# Side chains at the interface of a minibinder and a HicB-like antitoxin

Our target is a bacterial protein containing a HicB-like antitoxin domain, with this sequence: MKKNKQLSYYLDLDYTMRLKKNVDGSYFVEVEELPGCFSEADSKQAALTMIEDAKKTWLEVALERKISIPEPVQDEYSGKLHLRLPKFLHRTLVYHARREGVSLNTYITSNLSRDI

We start from this helical minibinder of 82 residues: SYDEFLYELYLDFKKLAKKEGVKLSEERAAIAFLLMYIRVQPLAESKGMSREEIAQWFEVMSEAYVKHVKKFQKARRAKKNQ

Let's walk across the site. Binder helix 1 lies against target P86 and F88. Helix 2 meets target F28, P35 and F38, along with residues from L81 to L112. Helix 3 runs along the target helix carrying M50, D53, W58 and R65.

All the structures and outcomes here are computed predictions, and real binding may differ. We compare each variant with the parent, meaning the best design so far.

## E27H/M36L/F72G

This variant is predicted to diminish binding. In the parent, binder E27 hydrogen-bonds to target Y107, binder M36 grazes target G36 and F38, and binder F72 rests on target M50. The variant cannot be placed reliably, so its contacts are unknown. Glycine removes an aromatic ring and tends to loosen helices, but any of these mutations could contribute.

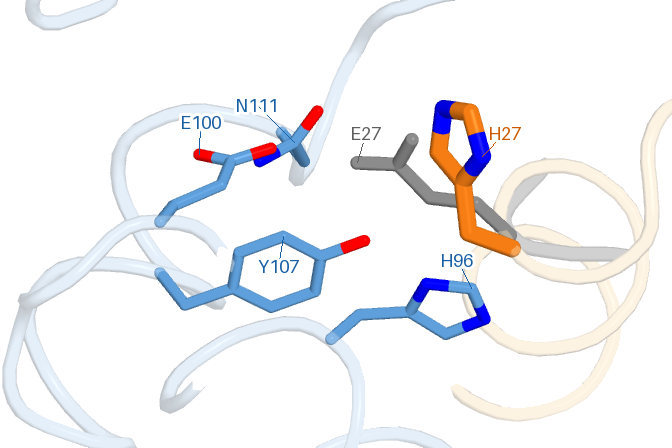
E27H is shown with the old side chain in gray, the new one in orange, and target H96, E100, Y107 and N111 in blue. In every panel, a dashed line is a polar contact in that particular model; the discussion ignores those that don't recur across predictions.

## R39E

Reversing this charge is predicted to diminish binding. Binder R39, on helix 2, touches target P35 and forms a salt bridge with target E30, although the target's positive R18 is close by. Glutamate yields no dependable pose. It might suit R18, but it would plausibly turn the attraction to E30 into repulsion.

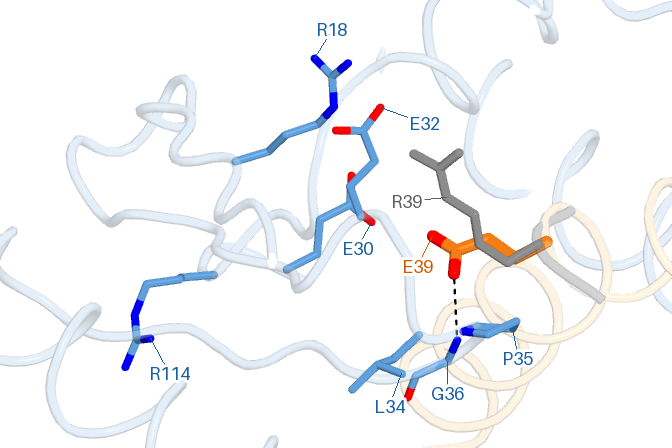
Binder R39E appears among target R18, E30, E32, P35 and G36.

## L6I/M36V/Q41R

Together, these mutations are predicted to diminish binding. The parent's L6 lies against target P86 and F88, its M36 skims target F38, and its Q41 meets target L83. Isoleucine and valine branch near the backbone, which helices tolerate less well, and arginine brings charge toward a hydrophobic partner. With the variant's placement uncertain, these remain possibilities.

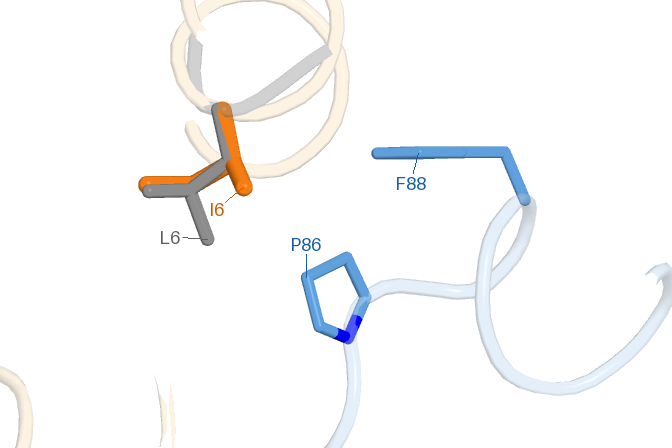
Binder L6I is drawn beside target P86 and F88.

## Q56A

Here, predicted binding is essentially unchanged. Binder Q56, on helix 3, only brushes target I67, and alanine does the same. The longer polar side chain apparently adds little in this parent, which we keep.

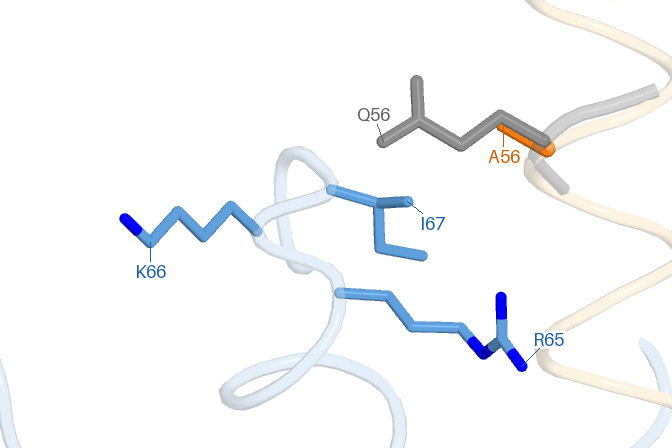
Binder Q56A is shown near target R65, K66 and I67.

## E26H/K71E

We get a variant that is predicted to diminish binding. Binder E26 has only glancing contact with target T92 and H96, whereas binder K71 makes a salt bridge to target D53 and a hydrogen bond to target T57. No trustworthy complex emerges. Putting a carboxylate opposite D53 is the likelier problem, though the pairing prevents us from isolating it.

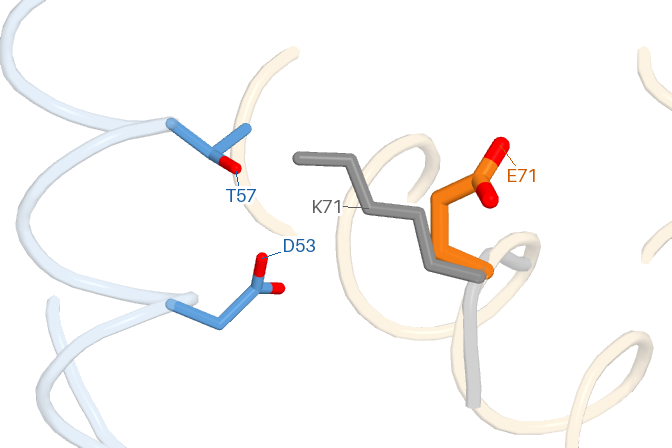
Binder K71E appears with target D53 and T57.

## L35Y

Tyrosine at this helix 2 position is predicted to diminish binding. The parent's leucine nestles against target F28, F38 and L112, all hydrophobic. The variant's binding mode is unresolved, but we can infer that a bigger ring with a polar hydroxyl may be hard to accommodate there.

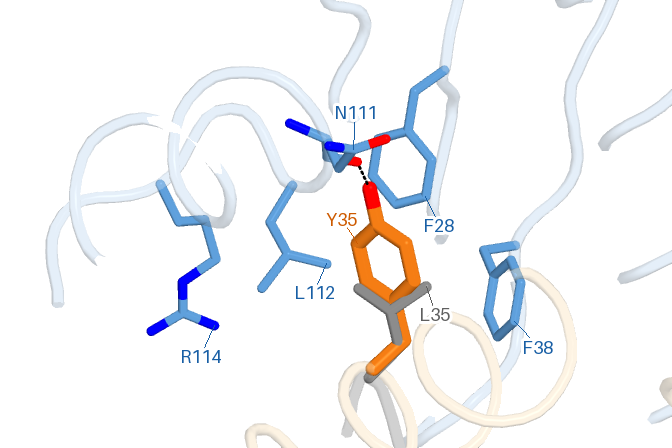
Binder L35Y is drawn among target F28, F38 and L112.

## M36L

On its own, M36L is predicted to diminish binding. Binder M36 makes only light contact with target G36 and F38, yet leucine leaves the complex without a reliable arrangement. The contacts do not explain this. Methionine's flexible, unbranched shape may matter, which would also fit the earlier combinations containing leucine or valine here.

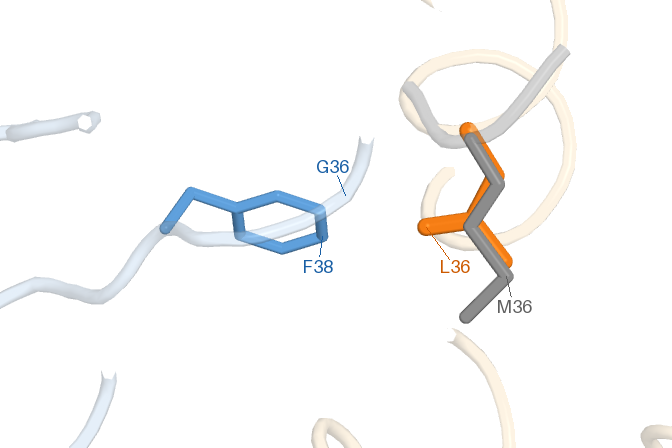
Binder M36L is shown beside target G36 and F38.

## P42I/F72M

This pair is predicted to diminish binding. Binder P42 sits against target L81, and binder F72 against target M50. Both replacements are hydrophobic, but the variant has no convincing placement. Perhaps shape matters, through proline's constraint on helix 2 or phenylalanine's flat ring on helix 3.

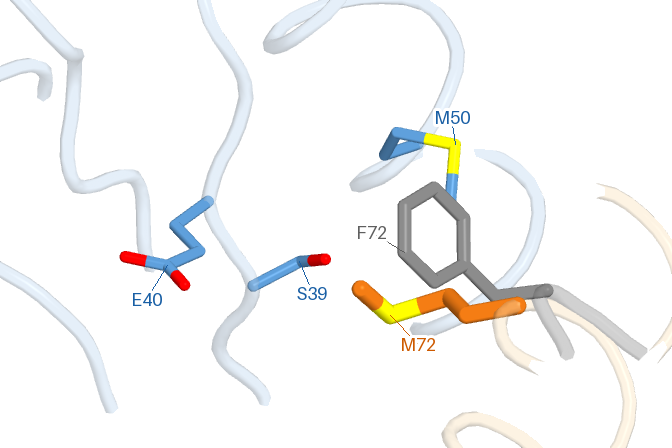
Binder F72M appears near target S39, E40 and M50.

## R39L/K67T

These mutations are predicted to diminish binding. Leucine cannot keep binder R39's salt bridge to target E30, and threonine shortens binder K67, which lies along target T57. The new contacts are uncertain. Removing the positive charge near target R18 is evidently insufficient, at least in this combination.

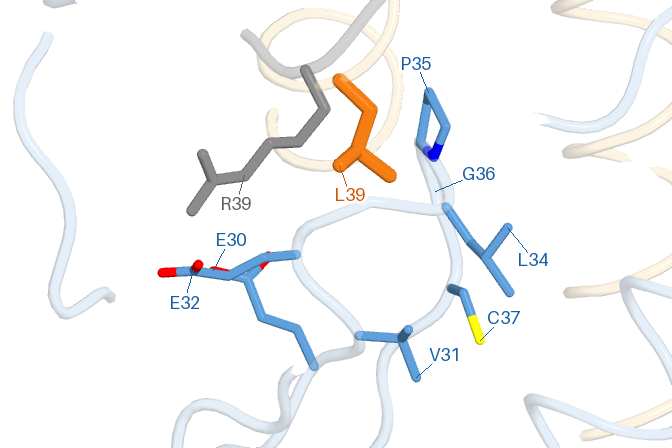
Binder R39L is shown with target E30, E32, P35 and G36, with the variant superimposed on the parent's pose.

## Y7F/R28K

This variant is predicted to leave binding about where it was. Binder F7 rests on target F88 as tyrosine did, and binder K28 preserves arginine's salt bridge to target E40. Binder I31 also picks up contact with target L112. Keeping the ring and the charge seems to preserve their roles, and the parent stays.

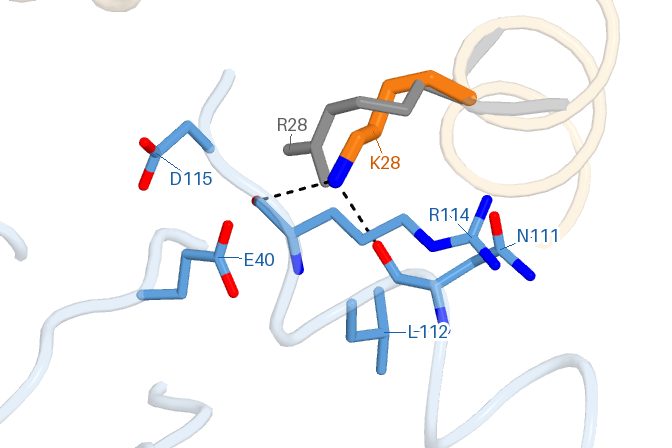
Binder R28K is drawn with target E40, L112, R114 and D115.

## V60R

Arginine here is predicted to diminish binding. Binder V60, on helix 3, fits among target W58, V61, A62, R65 and I67. We have no reliable structure for the variant, but a long, positive side chain would probably crowd this largely hydrophobic pocket and could repel R65.

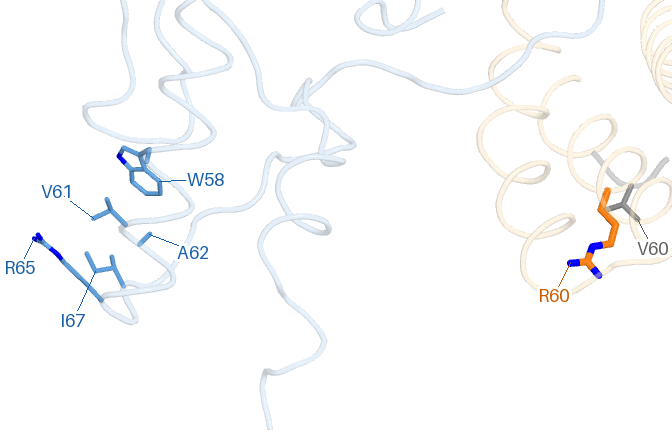
Binder V60R appears among target W58, V61, A62, R65 and I67.

## R39S

Serine here is predicted to boost binding. Binder S39 gives up arginine's salt bridge to target E30, keeps the contact with target P35, and gains a hydrogen bond to the backbone of target G36. The like-charge encounter with target R18 also disappears.

Notice that glutamate and leucine removed that positive charge too. Serine's advantage therefore probably involves its small size and its hydroxyl. This variant becomes the parent.

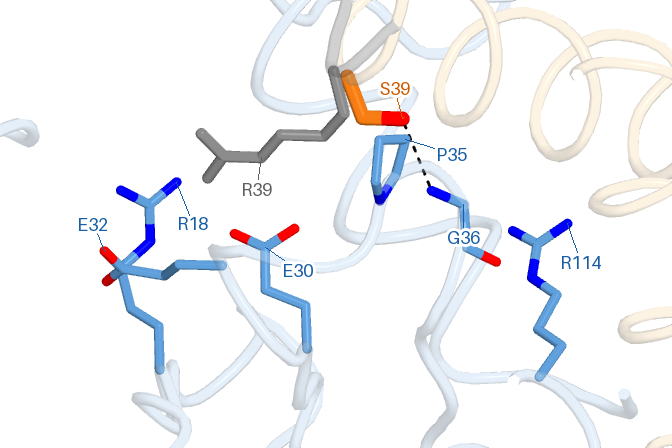
Binder R39S is shown with target R18, E30, P35 and G36.

## Y65S

This mutation is predicted to diminish binding sharply. Binder Y65 reaches from helix 3 to target F38, and with serine the binder can no longer be positioned with confidence. The likely explanation is that serine is far too short to replace the packing between aromatic side chains.

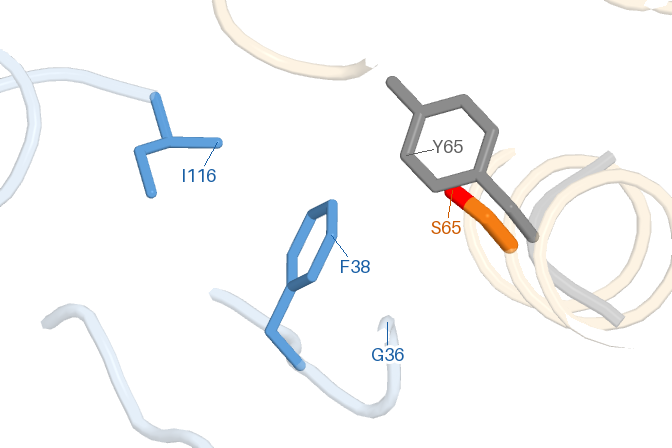
Binder Y65S is drawn near target G36, F38 and I116.

## D3N

Swapping this acid for its amide is predicted to boost binding. Binder D3, on helix 1, hydrogen-bonds to the backbone of target K87, while N3 has no persistent target contact. The contacts offer no explanation for the gain. We carry D3N forward alongside R39S.

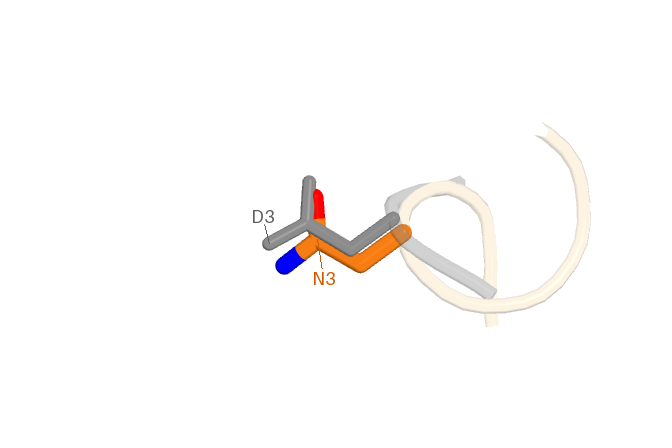
Binder D3N is shown with the old binder superimposed on the new pose and no target residue near enough to draw.

## V40F/E59A/K71R

This combination is predicted to boost binding substantially. Binder F40 keeps valine's contact with target P35, now offering an aromatic face to the proline ring. Binder A59 still touches target R65 but loses glutamate's salt bridge. Binder R71 retains lysine's salt bridge to target D53 and hydrogen bond to target T57, and adds packing against D53.

The ring and arginine's broad charged group are both plausible contributors, but we cannot divide up the credit. All three mutations enter the parent.

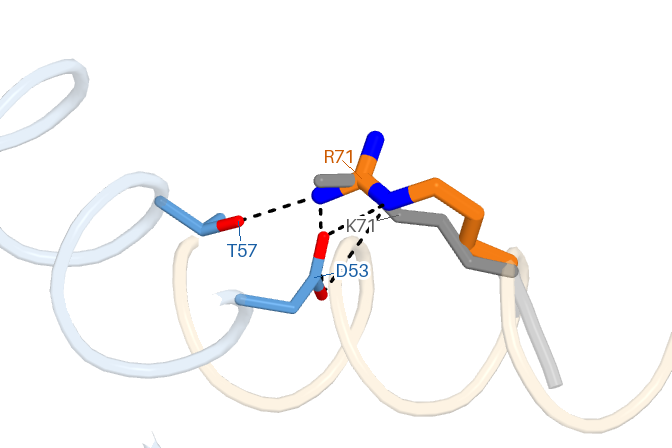
Binder K71R appears with target D53 and T57, with the old binder superimposed on the new pose.

## E27P/W57Y

Together, these are predicted to diminish binding greatly. Binder P27 still touches target H96, but loses glutamate's hydrogen bond to it and the contact with target Y107. Binder W57 spans target P35, W58, I67 and P70; tyrosine keeps only I67 and adds a hydrogen bond to the backbone of target S68. Binder Q41 also gains contact with target L83.

Those additions apparently cannot compensate. The cost may come from losing tryptophan's broad surface, from proline's effects on helix 2, or from both.

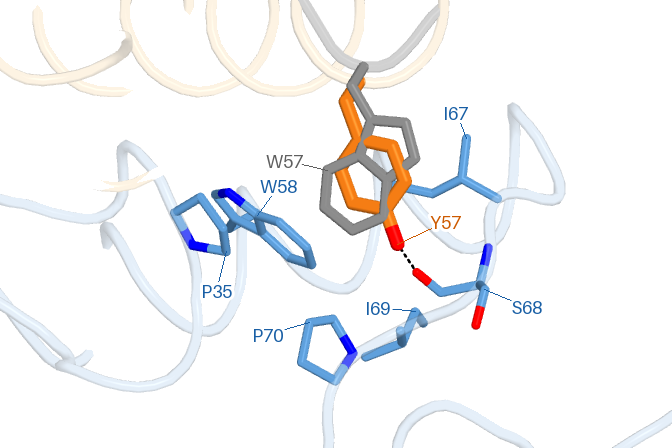
Binder W57Y is drawn among target P35, W58, I67, S68 and P70.

## I38E/S62T

This pair is predicted to boost binding. Binder I38 lies against target L83, whereas E38 has no lasting target partner, and neither serine nor threonine has one at binder position 62. Binder Y7 and Y10 also lose their packing against target F88, as does binder E27 against target H96. These losses do not account for the improvement. Both mutations are carried forward.

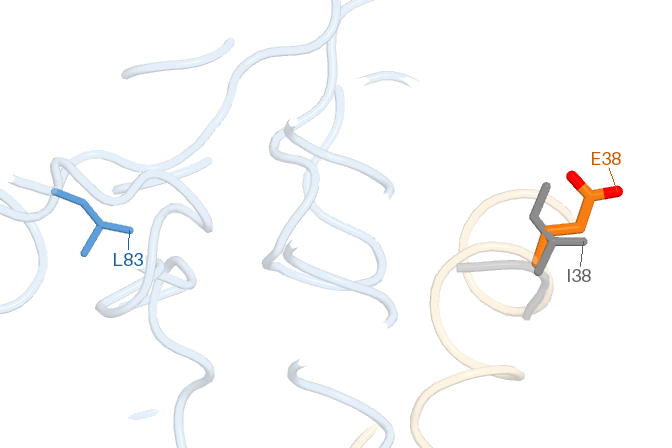
Binder I38E is shown beside target L83.

## A32F/F40R/V60I

This variant is predicted to diminish binding by a wide margin. Binder F32 makes fuller contact with target F38 than alanine did, but binder R40 scarcely reaches target P35, where phenylalanine packed. Binder I60 keeps target V61, R65 and I67 while losing W58 and A62.

Elsewhere, binder S39 and Q56 lose their hydrogen bonds to the backbones of target G36 and R65, and binder W57 leaves target P70, although binder H68 gains a hydrogen bond to the backbone of target A54. The added bulk may shift how the helices sit, but no single mutation can take the blame. We keep the parent.

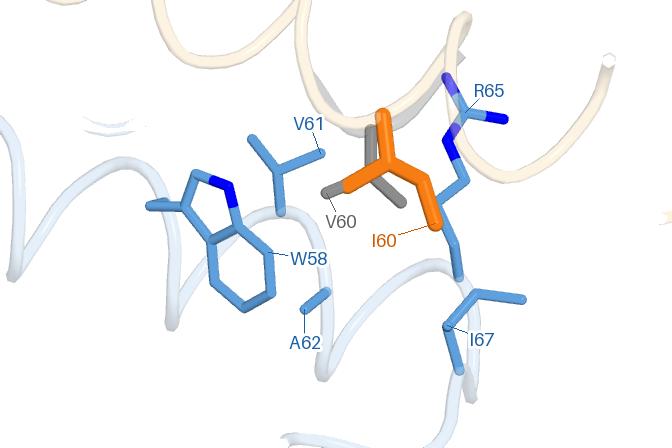
Binder V60I appears among target W58, V61, A62, R65 and I67.

## D3N/I38E/R39S/V40F/E59A/S62T/K71R

The best design overall carries these seven mutations. Its interface is confidently modelled, and it is predicted to bind far better than the start.

Here is its sequence: SYNEFLYELYLDFKKLAKKEGVKLSEERAAIAFLLMYESFQPLAESKGMSREEIAQWFAVMTEAYVKHVKRFQKARRAKKNQ

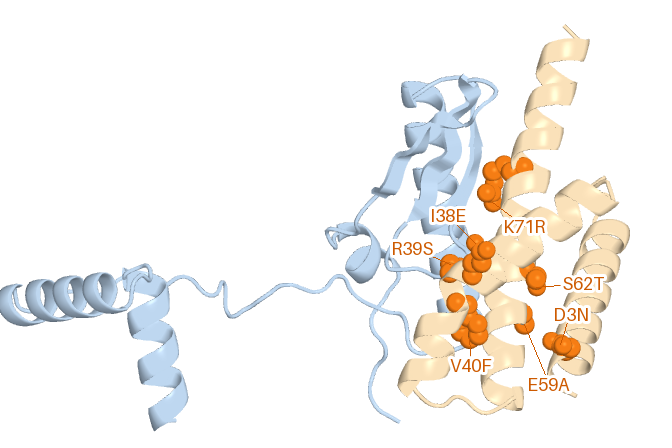
The whole final complex shows the target in pale blue, the binder in pale orange, and the side chains that differ from the start as orange spheres.

So what does this target want? The predictions favor an interface carried by binder helices 2 and 3, centered on target P35, G36 and F38 and the stretch from M50 to P70. The starting contacts with target L81 through L112 are absent from the final interface.

On binder helix 2, they favor leucine at 35 against target F28 and F38, and flexible methionine at 36 beside F38. Small, polar serine at binder position 39 reaches the backbone of target G36, while a hydrophobic residue at binder position 40, here phenylalanine, covers target P35.

On helix 3, they favor broad rings around compact side chains. Binder W57 spans target P35, W58, I67 and P70, while binder V60 and A64 fit against target W58 and V61. Binder M61 covers target P35 and G36, binder Y65 meets target F38, and binder F72 meets target M50. Polar contacts complete this face: binder H68 hydrogen-bonds to target S39 and D53, and a positive side chain at binder position 71 pairs with D53.

Single mutations argue against tyrosine at binder position 35, leucine at 36, glutamate at 39, arginine at 60 and, especially, serine at 65. Combined mutations suggest, less firmly, avoiding a negative charge at 71, arginine at 40, and smaller replacements for binder W57 or F72. Overall, the predictions favor keeping the target's hydrophobic surface closely covered, with polar groups placed where the target offers them a partner.